User: What surface does my 65-residue minibinder cover on its target, the SH3 domain-binding glutamic acid-rich-like protein from teleost fish?

Target: MVIRVYIASSTPSVAVKKHQQDVVGFLEANQISFQEVDITMLEEQRLWMNQNIPQERRPKRGNPLPPQIFNENHYCGAYEDFFQAKEDNSVLAFLGLGSQSSGKSECQDTWDAESAAL

Starting binder: SVEMYLRILEEKSGDEKYRGYLFLLRSLYRNLKRAKRNGDEKAAKKYSSAIKYVIEQVEVELENQ

Computed backbone of the complex, before any changes:
């Protein structure tokens, strides 16, 4: 499964820049594999993003603002949804990665009797 | 046209938000013209995409006033 974060590489919005970095930085820090997709320079990817966000979650005017987060073709959400998932400690569930809150911490992997039980 | 939006943004450049769009659109437009002069069709396509995207954002901002 591939997590894709749609971002604008060229934007004058400080808020958009900060939101994009917050998402990307969190995924990197937690060693979650993902791809960045640049909607500024790649019109076809921008159009796909716009068409694949559920109609009821699109803005009433204009196009959806980045960052926008997908797991393959499944829409996960925008920055507010990601922020709420962080506060709820449920980012993996938000991304559709594992059915529980398991970012598989290094301690948990080391302590987990997975290697001992096998 | 791109020149029309540049003039609108210049008139509104006292507002930092529109000044940011102005500088970005100027840069993209210069790069598009350079790409076309050089026959760089791949770059011209990318800058045209970026300009179209920025203009869409500007249009939303203008409608919210």
């Amino acid at each position: 499964m591939v997590i894709r974060v749609y971002i604008a590489s060229s934007t004058p919005s400080v808020a958009v820049k900060k939101h994009q970095q917050d998402v990307v930085g969190f995924l990197e820090a937690n060693q979650i594999s993902f791809q960045e997709v640049d909607i500024t320079m790649l019109e076809e990817q921008r159009l796909w993003m716009n068409q694949n966000i559920p109609q009821e979650r699109r803005p009433k005017r204009g196009n959806p603002l980045p960052p926008q987060i997908f797991n393959e073709n499944h829409y996960c959400g925008a920055y507010e949804d990601f922020f709420q998932a962080k506060e709820d400690n449920s980012v993996l569930a938000f991304l559709g990665l594992g059915s529980q809150s398991s970012g598989k911490s290094e301690c948990q992997d080391t302590w987990d009797a997975e290697s001992a039980a096998l | 046209s791109v020149e029309m939006y540049l003039r609108i943004l210049e008139e509104k450049s006292g507002d930092e938000k529109y000044r940011g769009y102005l500088f970005l659109l100027r840069s993209l437009y210069r790069n598009l013209k350079r790409a076309k002069r050089n026959g760089d069709e791949k770059a011209a396509k990318k800058y045209s995409s970026a300009i179209k995207y920025v203009i869409e954002q500007v249009e939303v901002e203008l409608e919210n006033q």

Model: It covers mostly loops, around target Ser10 to Pro12, Ile39 to Met41 and Arg61 to Asn63, plus a helix bearing Glu43 and Arg46. The binder's third helix makes most of the contacts, helped by its second. All structures and binding outcomes here are computed, not measured.

User: In binder helix 3, Lys46 rests on target Met41, Ser49 hydrogen-bonds to target Arg46 and the Thr40 and Glu43 backbone, and Tyr53 lies against target Ala8, Ile39, Thr40 and Arg46. Should K46T+S49D+Y53I be considered a gain-of-binding candidate?

Model: No, it is predicted to lose binding heavily, and it has no reliable placement on the target. Aspartate may sit poorly against the target backbone, while isoleucine lacks the ring's broad surface.

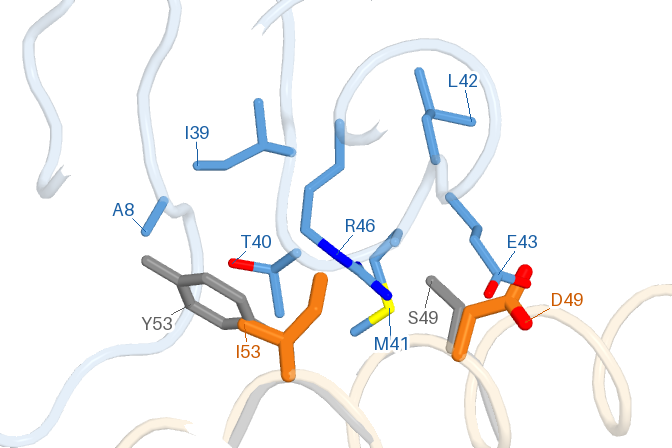
Y53I and S49D overlaid on the starting pose near target Thr40 and Arg46, with old side chains gray, new ones orange and target residues blue. These views use one predicted model apiece and draw its polar contacts as dashes; the text goes by what most predictions agree on, which may be fewer bonds.

User: Leu24, in binder helix 2, touches target Ser10, Thr11 and Pro12, and binder Lys52 forms a salt bridge with target Glu43. Is L24S+K52R+Y53I, which also replaces the tyrosine, going to bind worse?

Model: Yes, far worse in the prediction, with no dependable pose. Arginine keeps the charge, so lost leucine and tyrosine packing is the likelier cause.

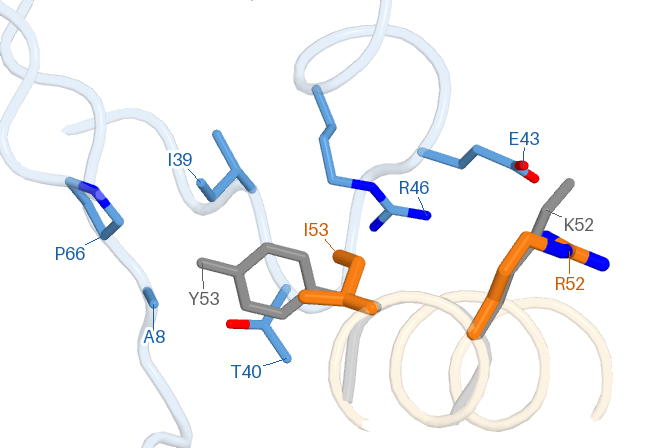
Y53I and K52R overlaid on the starting pose near target Ile39 and Glu43.

User: Further along from Tyr53, binder Glu56 hydrogen-bonds to target Asn63, and Val60 grazes target Gly62. Does Y53T+E56I+V60R represent an improvement?

Model: No, a large predicted regression, leaving the contacts uncertain. Threonine probably cannot fill the ring's space, and the new arginine may be repelled by target Arg61.

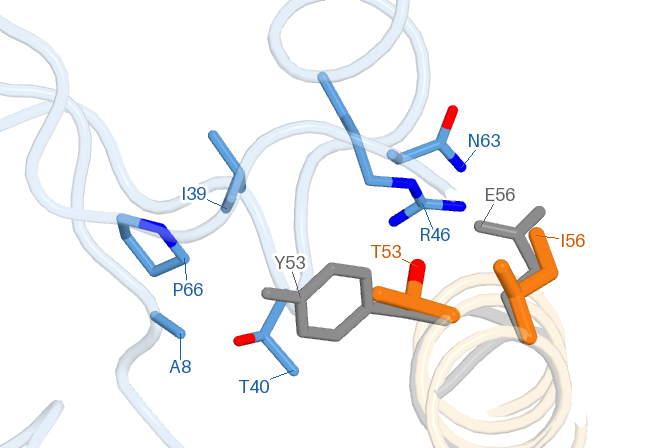
Y53T and E56I overlaid on the starting pose near target Thr40 and Asn63.

User: Characterise the outcome of L24H+E56N, which changes the leucine on the target's Ser10 loop and the glutamate bonded to target Asn63.

Model: Severely impaired binding is predicted, without a trustworthy pose. Histidine's polar ring may fit poorly where leucine lay, though the two edits cannot be separated.

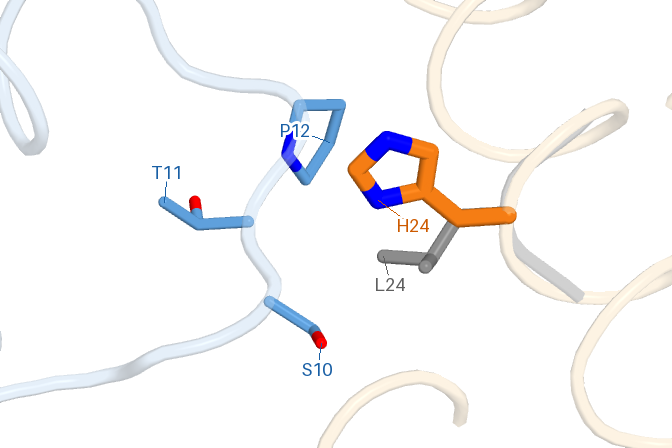
L24H overlaid on the starting pose beside target Ser10, Thr11 and Pro12.

User: Binder Ser49 and Tyr53 both contact target Thr40 and Arg46. Should I expect S49Y+Y53E to boost binding?

Model: No, expect a steep decline, with no settled placement. Tyrosine plausibly crowds the serine's close approach, while glutamate trades a packing surface for a charge.

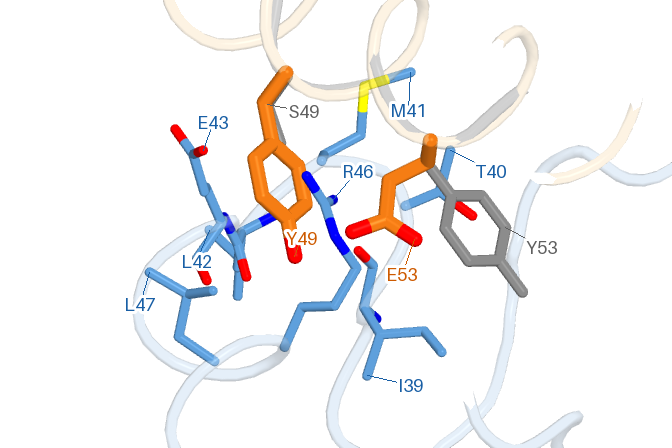
S49Y and Y53E overlaid on the starting pose near target Thr40, Glu43 and Arg46.

User: Binder Glu16, in helix 2, has no lasting target contact, and Gln57, in helix 3, just brushes target Leu65. Which direction does binding move with E16P+Q57E?

Model: Sharply upward in the prediction, making this the current lead. Binder Glu57 hydrogen-bonds to target Asn63, which Tyr53 now touches too. Carboxylates are good hydrogen-bond acceptors, so Glu57 may secure that loop, while proline may stiffen the binder. Neither edit is tested alone.

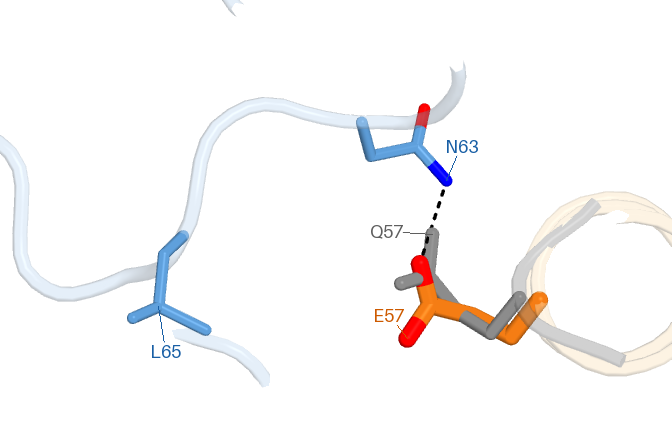
Q57E beside target Asn63 and Leu65.

User: Lys17 and Tyr18, in binder helix 2, make no consistent contact with the target. Does K17V+Y18F count as a gain of binding?

Model: No, it is predicted to lose binding against the current lead. The new residues do not engage the target either, so contacts do not explain the loss.

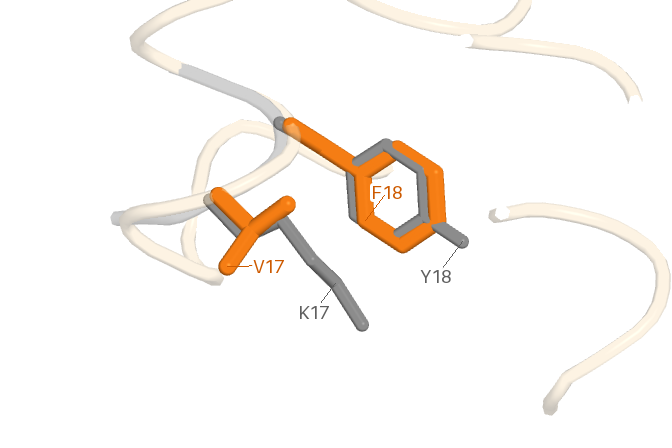
K17V and Y18F, with no target residue near enough to draw.

User: In the current lead, Leu24 touches target Ser10 and Thr11, Ser49 bonds to the target backbone, and Lys52 pairs with target Glu43. Will L24T+S49Q+K52R bind worse?

Model: Yes, modelled binding is much worse, and no convincing pose emerges. Glutamine may be too long to reproduce serine's hydrogen bonds, and threonine offers less nonpolar surface than leucine.

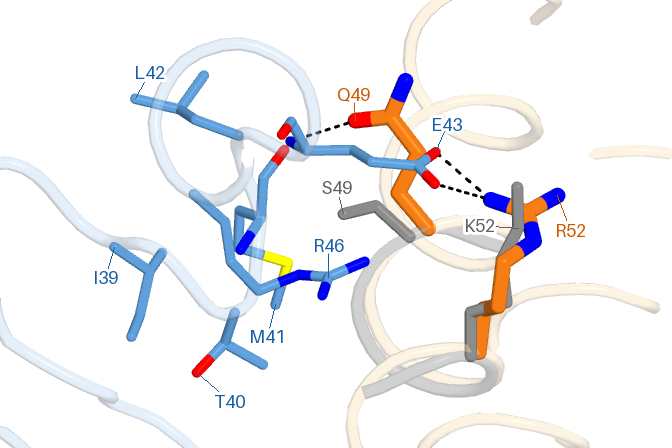
S49Q and K52R near target Thr40, Glu43 and Arg46.

User: Binder Ala50 nestles against target Thr40 and Met41, sharing a backbone-to-backbone hydrogen bond with Thr40, which Tyr53 also covers. Is A50I+Y53N an improvement?

Model: No, a major computed regression, with the pose unresolved. A branched side chain could push the backbones apart, and asparagine would replace little of the ring's packing.

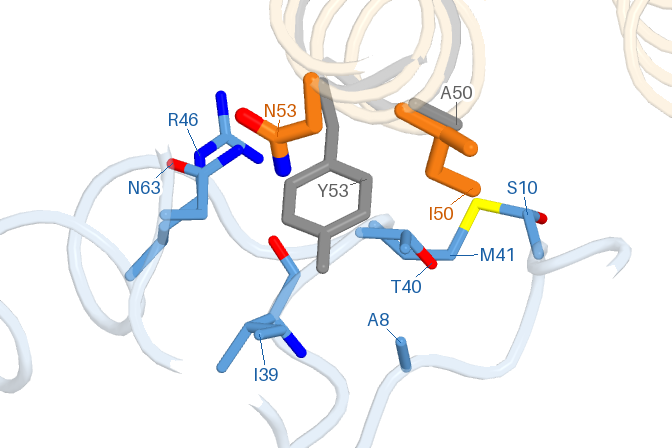
Y53N and A50I overlaid on the current lead's pose near target Thr40 and Met41.

User: Leu28, in binder helix 2, lightly contacts target Ser10 and Met41. How would you characterise L28D+A50V, which also alters the alanine against target Thr40?

Model: Predicted binding is greatly impaired, with no secure placement. Even valine may be too large there, or aspartate may be costly beside the nonpolar target Met41.

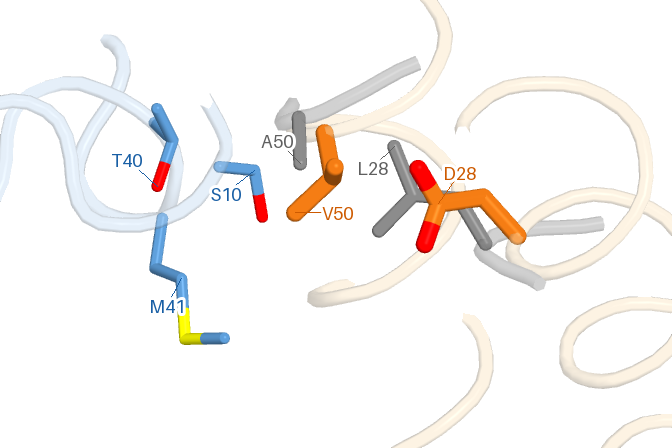
A50V and L28D near target Ser10, Thr40 and Met41.

User: Should I expect a boost from L24K+Y53F? It changes the leucine on target Ser10 and Thr11, and the tyrosine reaching target Ile39, Arg46 and Asn63.

Model: No, expect a large decline and no reliable pose. Phenylalanine keeps the ring, so the hydroxyl may matter, but a charge at binder position 24 could equally be responsible.

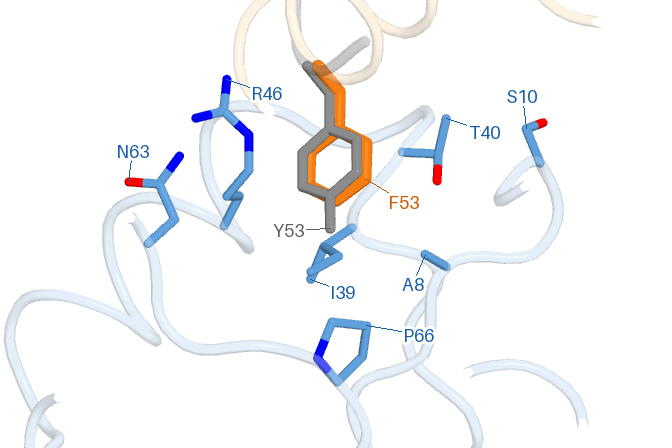
Y53F among target Ala8, Ile39, Arg46 and Asn63.

User: Binder Asn64, late in helix 3, hydrogen-bonds to target Arg61, while Tyr53 covers the patch around target Ile39. Which way does binding move with Y53W+N64Y?

Model: Far downward, as computed, leaving no contacts to trust. Tryptophan may be too bulky for that patch, and the bond to target Arg61 may be lost as well.

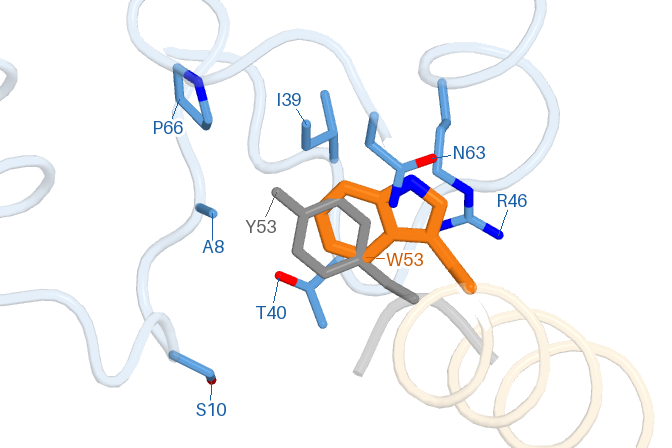
Y53W among target Ile39, Thr40, Arg46 and Pro66.

User: Binder Leu28 skims target Ser10 and Met41, while Lys52 and Glu63 form salt bridges with target Glu43 and Arg61, respectively. Is L28T+K52T+E63D a gain-of-binding candidate?

Model: No, it loses predicted binding. Binder Asp63 keeps its bridge, but Thr28 has no regular contact and Thr52 only grazes target Arg46. Losing the charge pair with target Glu43 is a plausible cause.

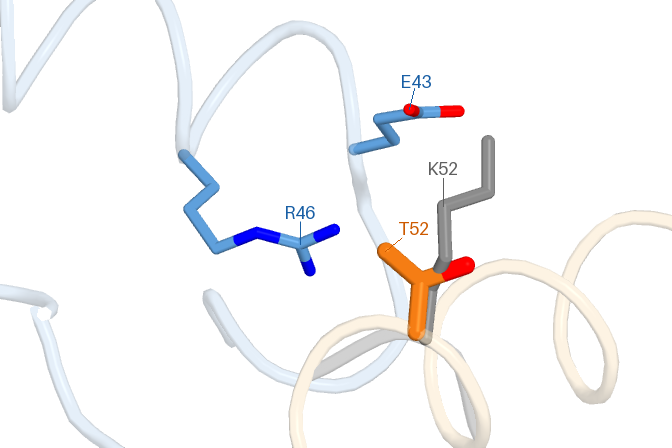
K52T beside target Glu43 and Arg46.

User: Binder Lys46 leans on target Met41, whereas Tyr18 and helix 3's Ile51 have no stable target contact. Is Y18F+K46R+I51V going to bind worse?

Model: No, it is predicted to bind better and becomes the current lead. Binder Arg46 still rests on target Met41, and Phe18 and Val51 stay out of the interface. Arginine's flat end group may suit methionine, but these contacts do not single out a cause.

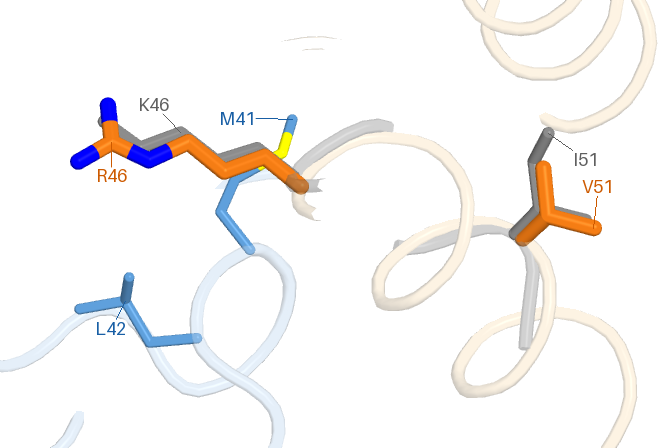
K46R and I51V near target Met41 and Leu42.

User: Binder Leu24 still meets target Ser10 and Thr11, and Glu56 still bonds to target Asn63. Does L24P+E56A improve binding?

Model: No, the prediction is a regression. Binder Pro24 touches only target Ser10, and Ala56 has no steady partner. Elsewhere, binder Lys45 loses a salt bridge with target Glu44, and Ser49 loses its hold on target Thr40 and Met41. Proline may distort helix 2 and shift the wider interface.

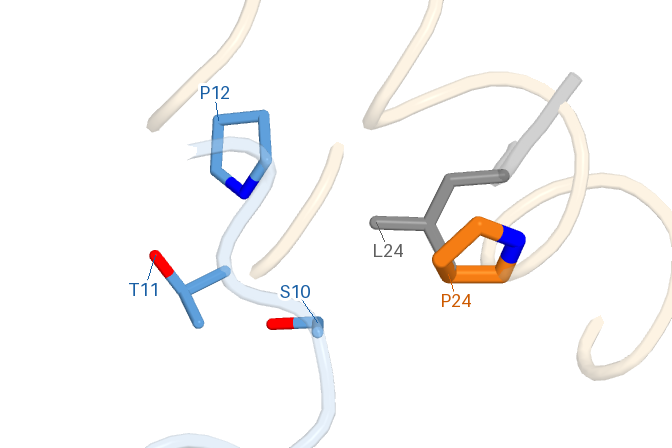
L24P beside target Ser10, Thr11 and Pro12.

User: Characterise L24M+Y53R, which replaces that same leucine and the tyrosine lying against target Ile39 and Arg46.

Model: Strongly impaired binding is expected, with no clear pose. Methionine is a fairly conservative change, so the likelier trouble is a flexible positive side chain replacing the ring beside target Arg46.

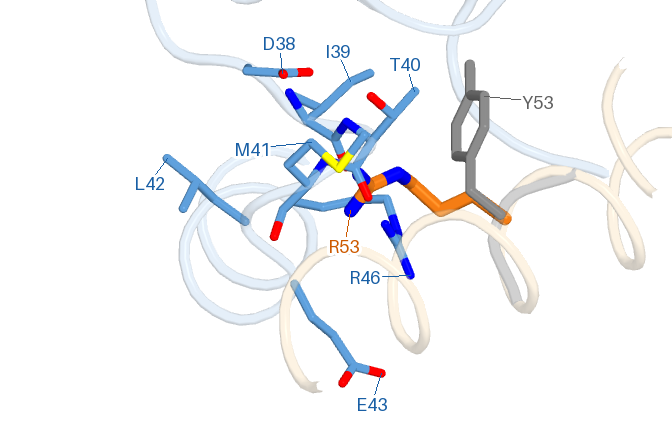
Y53R overlaid on the current lead's pose near target Ile39, Thr40 and Arg46.

User: Binder Lys52 pairs with target Glu43, and Glu56 hydrogen-bonds to target Asn63. Should I expect K52R+E56T to boost binding?

Model: Yes, a boost is predicted, and this becomes the current lead. Binder Arg52 keeps the salt bridge, despite lying near the positive target Arg46. Thr56 fits against target Gly62 and Asn63, and Tyr53 gains a backbone hydrogen bond with Asn63, although Ser49 loses one with target Arg46. The shorter threonine may let the loop settle closer, but either edit could contribute.

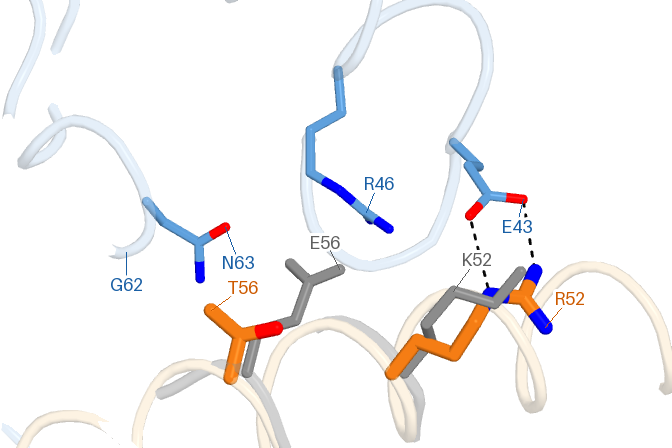
K52R and E56T near target Glu43, Arg46, Gly62 and Asn63.

User: Binder Arg46 lies on target Met41, and binder Arg52 bridges to target Glu43. Where does binding move with R46Q+R52K?

Model: Downward, in the prediction. Binder Lys52 keeps the bridge without the nearby like charge, and Gln46 still touches target Met41, but Ser49 and Ala50 no longer do. Arginine at binder position 46 may help seat the helix on that methionine, though its effect is not isolated.

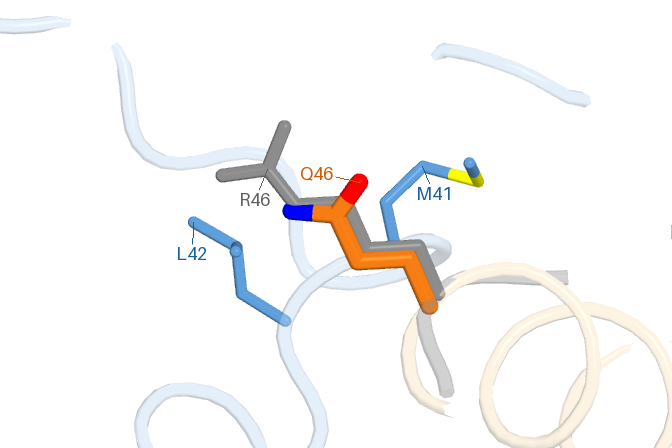
R46Q beside target Met41 and Leu42.

User: Which design is best overall, and what does this target want from a binder?

Model: The best carries E16P+Y18F+K46R+I51V+K52R+E56T+Q57E. It has a confidently modelled interface and is predicted to bind far better than the start.

Final binder: SVEMYLRILEEKSGDPKFRGYLFLLRSLYRNLKRAKRNGDEKAAKRYSSAVRYVITEVEVELENQ

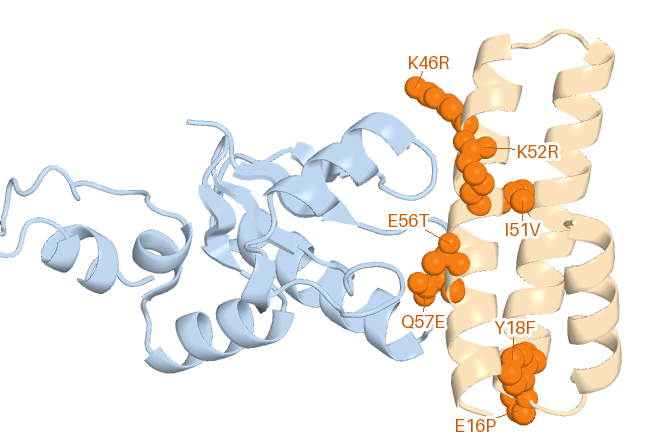
The whole final complex, with the target pale blue, the binder pale orange and side chains that differ from the start as orange spheres.

The predictions favor a helix lying close against target Thr40 and Met41, with small binder residues, Ser49 and Ala50, bonding to the target backbone and Tyr53 spanning the neighboring loops. Binder Arg46 and Tyr47 cover target Met41, while Tyr21 and Leu24 cover the target's Ser10 to Pro12 loop.

Around that center, they favor complementary charges: positive side chains at binder positions 45 and 52 for target Glu44 and Glu43, and an acid at 63 for target Arg61. The target's Asn63 loop appears to suit a compact threonine at binder position 56 and a hydrogen-bonding glutamate at 57.

They argue against enlarging binder Ser49 or Ala50, making Leu24 or Leu28 polar, placing proline at 24, removing the charge at 52, or replacing Tyr53, even with another aromatic residue. Every candidate combines edits, so these preferences are inferences, with the most consistent support for keeping Tyr53.